Substitutions in a nanobody against a DUF4224 domain-containing protein

The target is a DUF4224 domain-containing protein from Alcaligenaceae: MPETSILLKRPELEELTGTKQPLRMAAWLERRHWVYEPPERRGEIPKVSRQHFEDRMSGKSTTPRRSGPRVDFFLTS

The starting nanobody, numbered sequentially along its chain, is: QVQLVETGGGLVQAGGSLRLSCVASGGTGIFNVWGWFRQAPGKERDFVAGILFKTELQYYQDSVKGRFTISRDNAKNTVYLQMNSLKPEDTAVYYCKAIDPGPGDDINDIEVWGRGTLVTVSS

The two are predicted to dock like this:
Amino acid sequence: MPETSILLKRPELEELTGTKQPLRMAAWLERRHWVYEPPERRGEIPKVSRQHFEDRMSGKSTTPRRSGPRVDFFLTS
Amino acid sequence: QVQLVETGGGLVQAGGSLRLSCVASGGTGIFNVWGWFRQAPGKERDFVAGILFKTELQYYQDSVKGRFTISRDNAKNTVYLQMNSLKPEDTAVYYCKAIDPGPGDDINDIEVWGRGTLVTVSS
């Protein structure tokens, strides 16, 4: 399951955010300015890269920059 | 009020091993993300290893992969760092950090740091 090693799995995201509800996970991420992709289907968790998780937890300043995603949709999603 | 206490530091020769422990006390719960950081003289504090306490997702700085292992003891609310094949460049004060995600949805994480334990690798 190669793609799942790139993204946090549901139990890991549940542990990180303290909730099992995808909408609340997304809100948790949004308020703390995490980089994530909204789910494509109902009931799916937000997609958070393992690398982004590791960067945030290691204390590295990961994306205060304009550049995190230069992609406009990241900023709106 | 939660406190983290690191133990296990000391002086060791290159190639040797040490095991650090970090115990959380005085607090209420389960911290979800734990980590070890280190600060060598004249340098910024740098990440070493981290773990999600319940799910045991582990991650490491590249320079310690294969030599260091982070682990936890759920019953003791304790996290360990087993350091093998130590090198002089591993000399630093090692700090434990733990994060409580806070209750529910809206609260900033509670981040706690230990006071640190010195590891000196000679040779």
């Amino acid at each position: 399951m190669p793609e799942t090693s790139i993204l946090l799995k549901r139990p890991e995201l549940e542990e990180l955010t303290g909730t099992k509800q995808p909408l609340r996970m997304a809100a948790w991420l949004e308020r703390r300015h995490w980089v994530y992709e909204p789910p494509e289907r109902r009931g799916e968790i937000p997609k958070v890269s393992r690398q982004h998780f590791e960067d945030r937890m290691s204390g590295k300043s990961t994306t205060p920059r304009r550049s995190g995603p230069r992609v406009d949709f990241f900023l709106t999603s | 009020q939660v406190q983290l206490v690191e133990t296990g530091g000391g002086l060791v020769q290159a190639g040797g091993s040490l095991r650090l422990s970090c115990v959380a006390s005085g607090g209420t719960g389960i911290f979800n993300v734990w980590g070890w950081f280190r600060q060598a003289p004249g340098k910024e504090r740098d990440f070493v290893a981290g773990i999600l306490f319940k799910t045991e997702l582990q991650y490491y700085q590249d320079s310690v992969k294969g030599r260091f292992t982070i682990s936890r003891d759920n019953a003791k609310n304790t996290v360990y760092l087993q350091m093998n094949s130590l090198k002089p460049e591993d000399t630093a004060v090692y700090y434990c950090k733990a994060i409580d995600p806070g209750p529910g949805d809206d609260i900033n994480d509670i981040e706690v740091w230990g006071r640190g334990t010195l590891v000196t690798v000679s040779s």

Every structure and every effect described here comes from a computed prediction of the interface, and none is measured.

Round 1 combines N32M, L52Y, K97E and I107V. Binder N32 hydrogen-bonds to the backbone of target E15 and L16, and binder L52 rests against target E12 and F53. Binder K97 has no steady contact, and I107 grazes target R32. Predicted affinity falls sharply, and the nanobody can no longer be placed with confidence. Lost hydrogen bonds at position 32 or crowding at 52 could be responsible, but the substitutions cannot be separated.

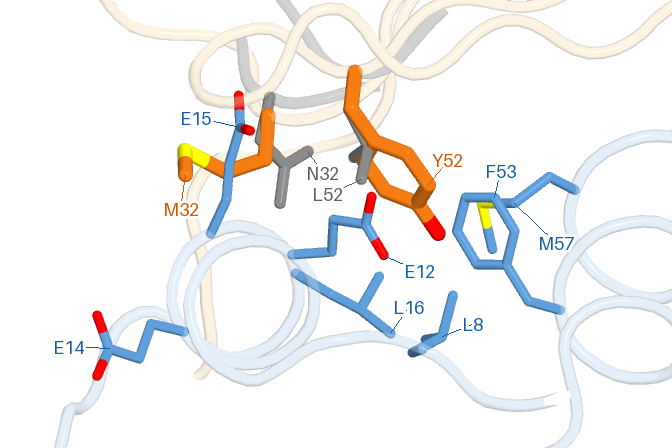
L52Y and N32M are laid onto the earlier pose near target E12, E15, L16 and F53, with old side chains gray, new ones orange and target residues blue. Dashes in these pictures mark polar contacts in a single prediction; the text counts only contacts that most of the models share.

Round 2 makes D105Y in CDR3, where the aspartate only brushes target R31. The substitution is predicted to strengthen binding and joins the running best. Y105 gains a backbone hydrogen bond with target R31, so the benefit may come from how the loop sits more than from the aromatic ring.

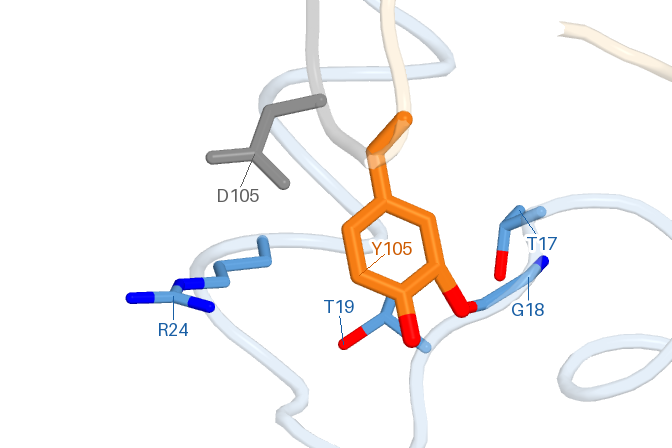
D105Y is shown with target T17, G18, T19 and R24.

Round 3 tries T55V, Y105P, I107L and N108D. In CDR2, T55 lies against target P11 and E12 and hydrogen-bonds to target E15 through both side chain and backbone. Binder Y105 has its bond to target R31, I107 leans on target R31 and R32, and binder N108 has no regular partner. Predicted affinity is essentially unchanged, and the set is not kept. The pose shifts: V55 keeps the packing and backbone bond but lacks the hydroxyl's bond, P105 only skims the two arginines, and L107 makes a backbone bond with target R32. Binder N32 gains a bond to the target L16 backbone, while binder D62 loses a salt bridge with target K60. Gains and losses may cancel.

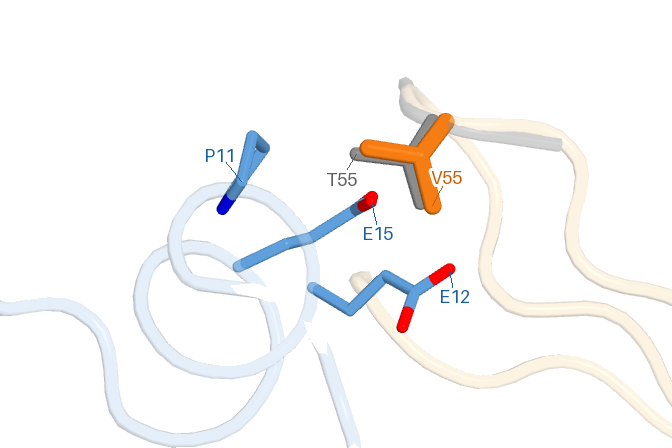
T55V is shown with target P11, E12 and E15.

Round 4 tests T55V alone, replacing the hydroxyl that bonds to target E15 with a methyl group. This is expected to reduce affinity greatly. No reliable pose emerges, which suggests that the hydroxyl matters in this background. Valine is tolerated in round 3, so the accompanying CDR3 substitutions presumably compensate there.

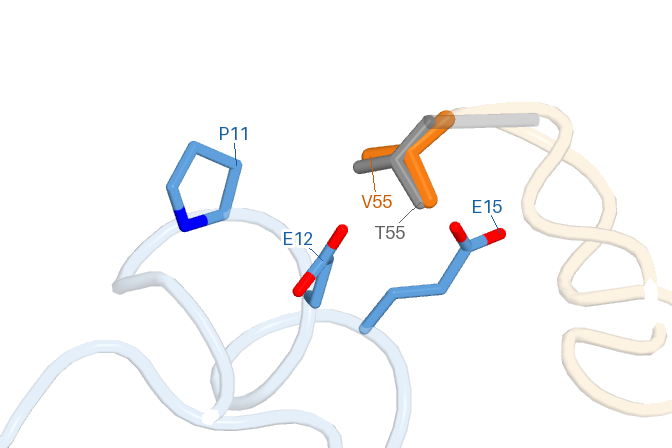
T55V alone is shown beside target P11, E12 and E15.

Round 5 makes V33I in CDR1, where valine just reaches target M57. Predicted affinity holds level, and valine stays. The longer isoleucine does settle against the methionine, but that small hydrophobic gain is apparently not enough to register.

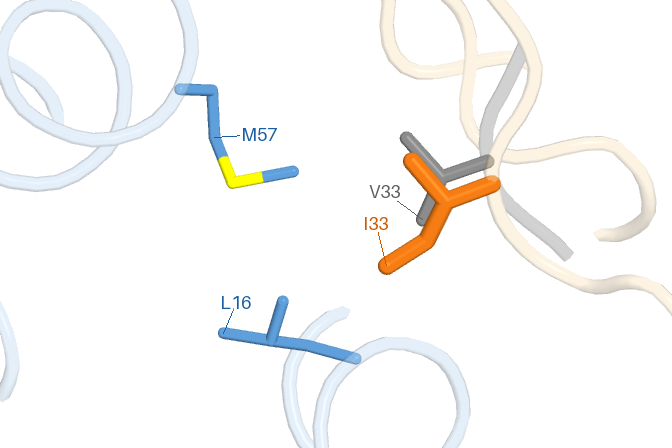
V33I is shown with target L16 and M57.

Round 6 makes I99L at a CDR3 position with no consistent target contact. Modelled binding is about the same, so the running best stands. L99 meets target F74 and binder P101 meets target W28, but the backbone bond between binder Y105 and target R31 disappears, possibly an even trade.

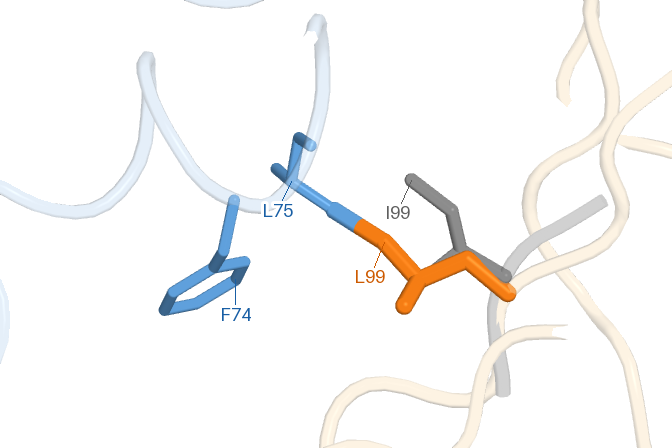
I99L is shown with target F74 and L75.

Round 7 makes L57T in CDR2, where leucine lies across target E12 and F53. Predicted affinity falls. Threonine still touches both residues and adds a hydrogen bond to E12, so the contacts alone do not explain the loss. The smaller side chain may cover the aromatic ring less well.

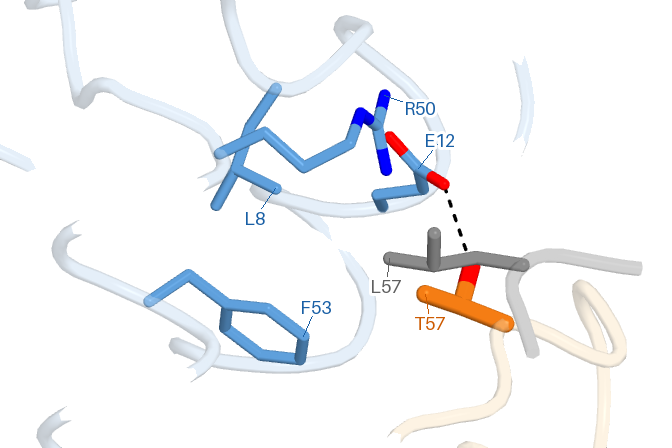
L57T is shown with target L8, E12, R50 and F53.

Round 8 tries L57S, at the same leucine against target E12 and F53. It is predicted to weaken binding severely, leaving no dependable pose. Serine offers even less nonpolar surface than threonine, which fits a need for hydrophobic cover here.

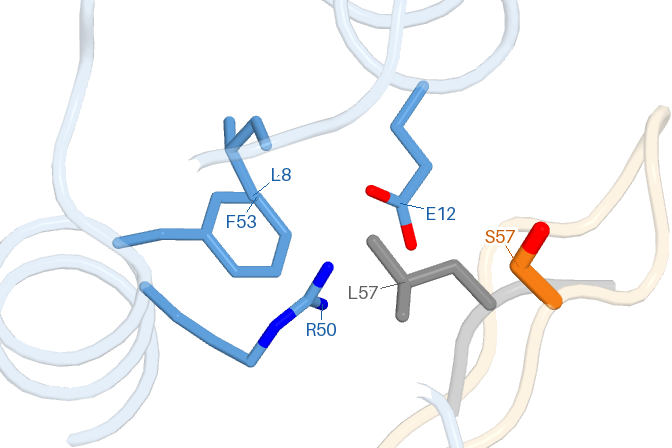
L57S is shown with target L8, E12, R50 and F53.

Round 9 uses L57Q to put a longer side chain at that leucine's contact with target E12 and F53. Predicted affinity falls steeply, and the placement is uncertain. All three replacements are more polar than leucine, so length probably cannot stand in for hydrophobic character in this background.

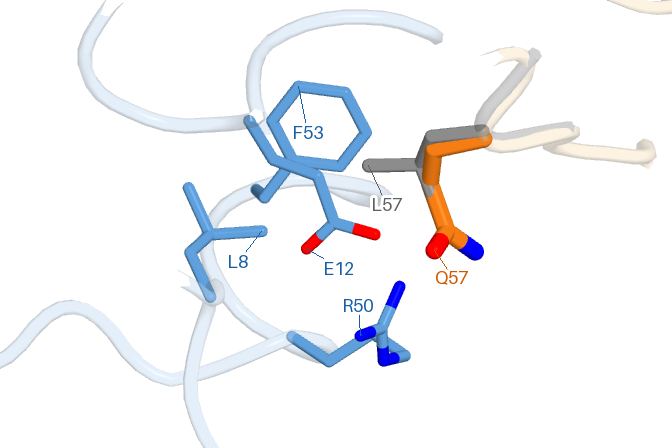
L57Q is laid onto the earlier pose beside target L8, E12, R50 and F53.

Round 10 combines F53K, Y59F, Y105I and D106E. The binder's own F53 bonds through its backbone to target E15, and binder Y59 sits on target F53, E54 and M57. In CDR3, Y105 has its backbone bond with target R31, and D106 grazes target R32. The set is expected to reduce affinity by a wide margin. Without a trustworthy pose, no single substitution can be blamed.

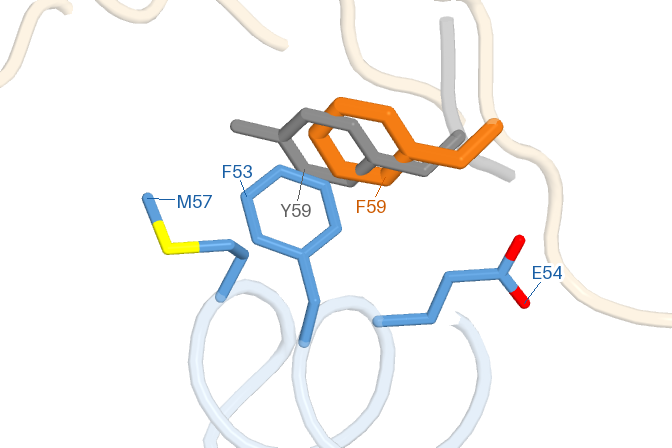
Y59F, one of this round's substitutions, is shown with target F53, E54 and M57.

Round 11 makes L52F in CDR2, where leucine nestles among target E12, E15 and F53. Predicted affinity falls heavily, and no convincing complex results. The site may be too tight for an aromatic ring, which would also fit the loss with L52Y in round 1.

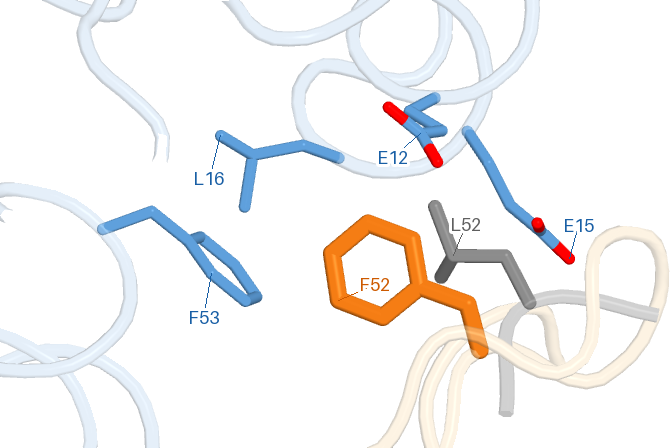
L52F is shown with target E12, E15, L16 and F53.

Round 12 reverses a CDR3 charge with D100R, at a residue that makes no steady contact. Predicted affinity rises, and R100 is carried forward. The arginine finds no lasting partner either, but binder K97 now hydrogen-bonds to the backbone of target F73, and binder P101 rests on target W28. The effect looks indirect, perhaps through a change in loop shape or overall charge.

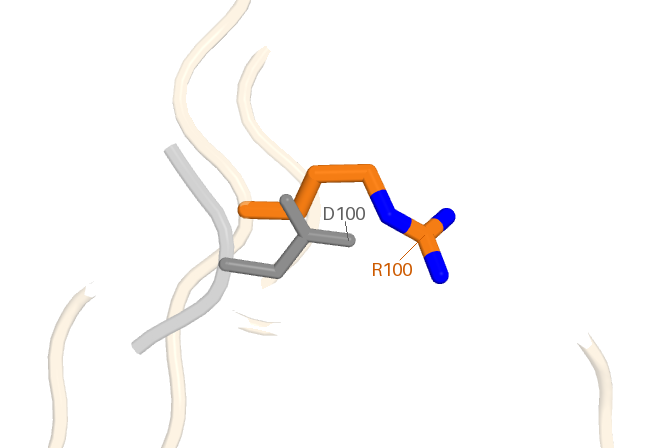
D100R is shown with no target residue close enough to draw.

Round 13 takes Y59F by itself. This CDR2 tyrosine currently touches target F53, E54, M57 and F74. Removing its hydroxyl is expected to enhance affinity, and the variant becomes the running best. F59 keeps the hydrophobic partners and lets go of target E54, while binder K97 loses its bond to target F73. A purely nonpolar ring probably suits this patch better.

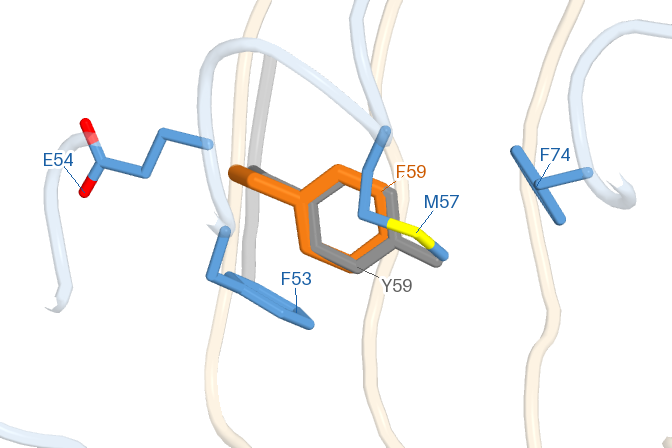
Y59F is shown with target F53, E54, M57 and F74.

Round 14 repeats I99L, now that the isoleucine lies against target F74. There is little change in predicted affinity, and I99 remains. Leucine contacts target F73 instead, apparently exchanging one phenylalanine for another.

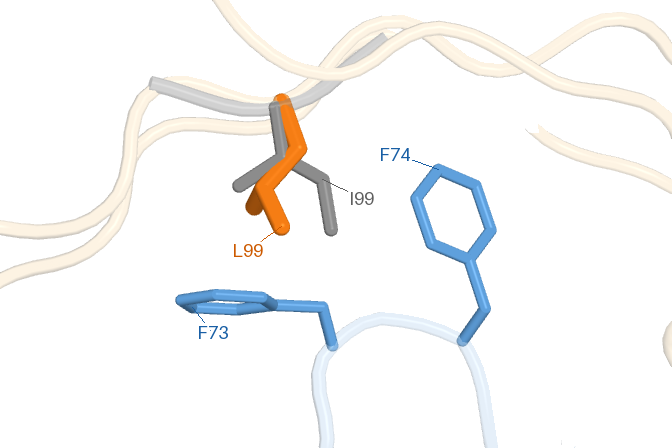
I99L is shown with target F73 and F74.

Round 15 brings G35S, F59E, P103E and I107K. Binder G35 brushes target F74, and binder F59 covers target F53, M57 and F74. In CDR3, P103 sits on target G18 and I107 on target R31. Together they are predicted to weaken binding greatly. E103 gains a hydrogen bond to target T19 and a salt bridge with target R24, and K107 a backbone bond with target R32. However, E59 lands near the like charge of target E54, and framework F37 and F47 lose their hold on target F74. A charge in the hydrophobic patch is a plausible cause, though it is not tested alone.

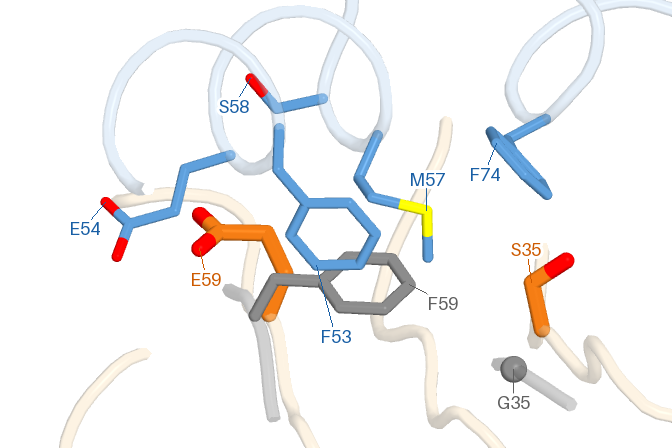
F59E and G35S are shown with target F53, E54, M57, S58 and F74.

Round 16 makes P101H in CDR3, where proline rests on target W28 and F73. Predicted affinity hardly moves, and proline is retained. Histidine hydrogen-bonds to the backbone of target E15, L16 and G18, and new salt bridges appear elsewhere. Meanwhile, binder N32 loses its bond to target E15, and binder G102 loses its bonds to target W28 and R32. The new polar contacts seem only to replace old ones.

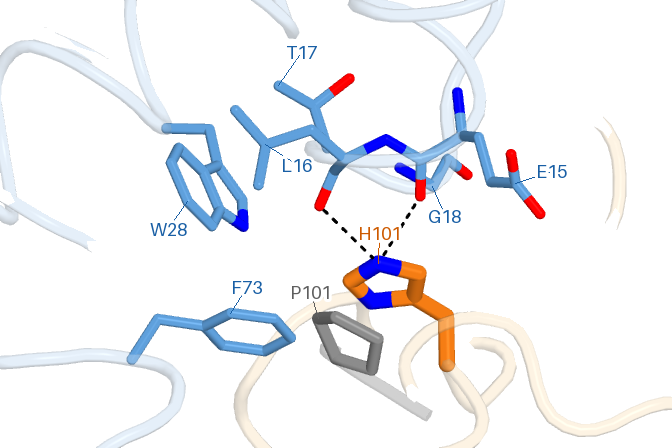
P101H is shown with the old binder laid onto the new pose, near target E15, L16, G18, W28 and F73.

Round 17 combines V33I, L57T, I99L and Y105P. Beforehand, V33 touches target M57 and F74, binder L57 touches target E12 and F53, and in CDR3, I99 meets target F74 and Y105 meets target A27. Predicted affinity rises, and all four enter the running best. I33 extends to target L16 and L75 as well, while T57 hydrogen-bonds to target E12 and leaves target F53. L99 stays on target F74, P105 lies against target R31, and binder P103 gains a backbone bond with that arginine. Fuller hydrophobic packing and a reseated CDR3 may explain the gain, but no one substitution can take the credit. Alone in earlier backgrounds, V33I and I99L are neutral and L57T is unfavorable.

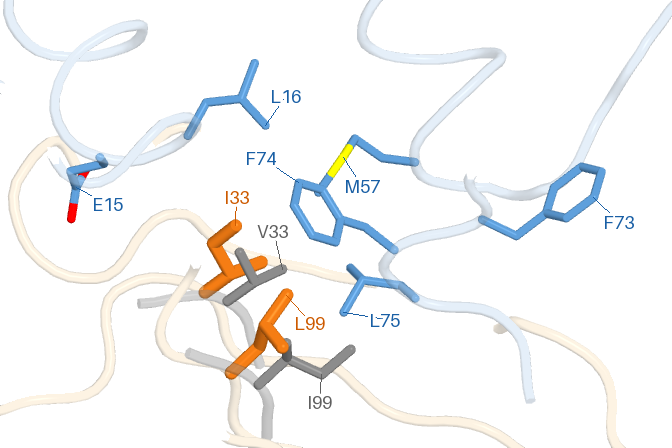
V33I and I99L are shown with target L16, M57, F73, F74 and L75.

Round 18 tries N32Q, L52I, F59W and G104S. Binder N32 bonds to the target E15 backbone, and binder L52 sits among target E12, E15 and F53. Binder F59 lies on target F53 and M57, and binder G104 skims target R24 and R31. The combination is expected to reduce affinity drastically, and the pose becomes unreliable. The first three keep their chemistry but change size or branching, so a poor steric fit is possible, although the cause is unresolved.

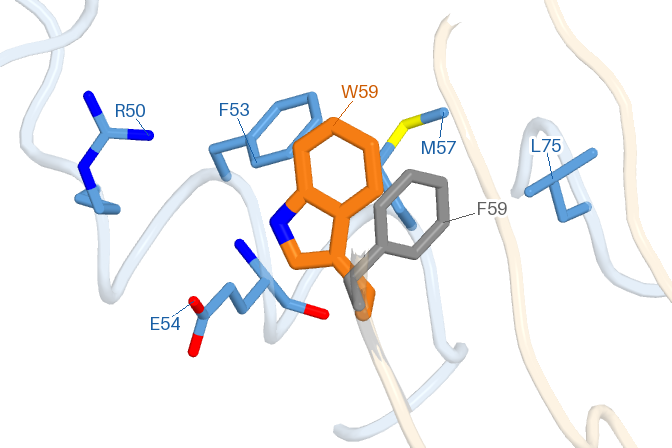
F59W is laid onto the earlier pose near target R50, F53, E54, M57 and L75.

The best design overall comes from round 17, with predicted affinity far above the start. It carries V33I, L57T, Y59F, I99L, D100R and D105P, and its modelled interface is confident.

Its sequence is: QVQLVETGGGLVQAGGSLRLSCVASGGTGIFNIWGWFRQAPGKERDFVAGILFKTETQFYQDSVKGRFTISRDNAKNTVYLQMNSLKPEDTAVYYCKALRPGPGPDINDIEVWGRGTLVTVSS

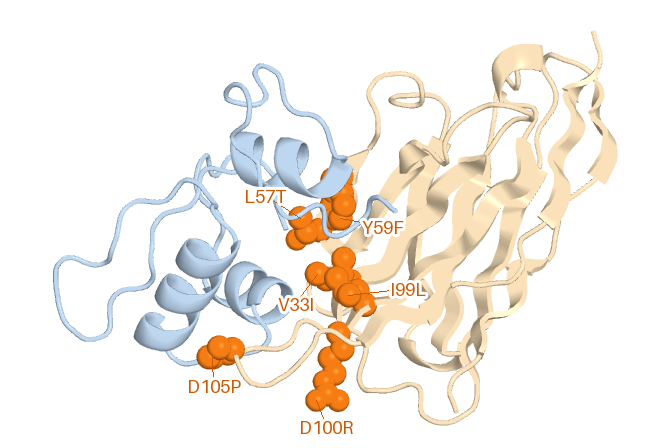
The whole final complex is shown with the target pale blue, the binder pale orange and the side chains that differ from the start as orange spheres.

The predictions favor a binder that holds target E15 with hydrogen bonds, using the amide of N32, the hydroxyl of T55 and the backbone of binder residues 53 to 55, with a leucine alongside at 52. They also favor nonpolar cover for target L16, F53, M57, F74 and L75, supplied by binder I33, F59 and L99 together with framework F37 and F47. A proline-rich CDR3 lies along target G18, T19, W28 and R31, and arginine is preferred over aspartate at binder position 100 despite having no steady contact. Binder D62 and D109 form salt bridges with target K60 and R32, respectively.

The predictions argue against an aromatic ring at binder position 52, against removing the T55 hydroxyl by itself, and probably against an acid at 59. Binder position 57 prefers leucine to polar side chains when changed alone, and threonine is favored only as part of the final combination. Extra hydrogen bonds bring no expected benefit when they displace existing ones or come at the cost of the hydrophobic patch.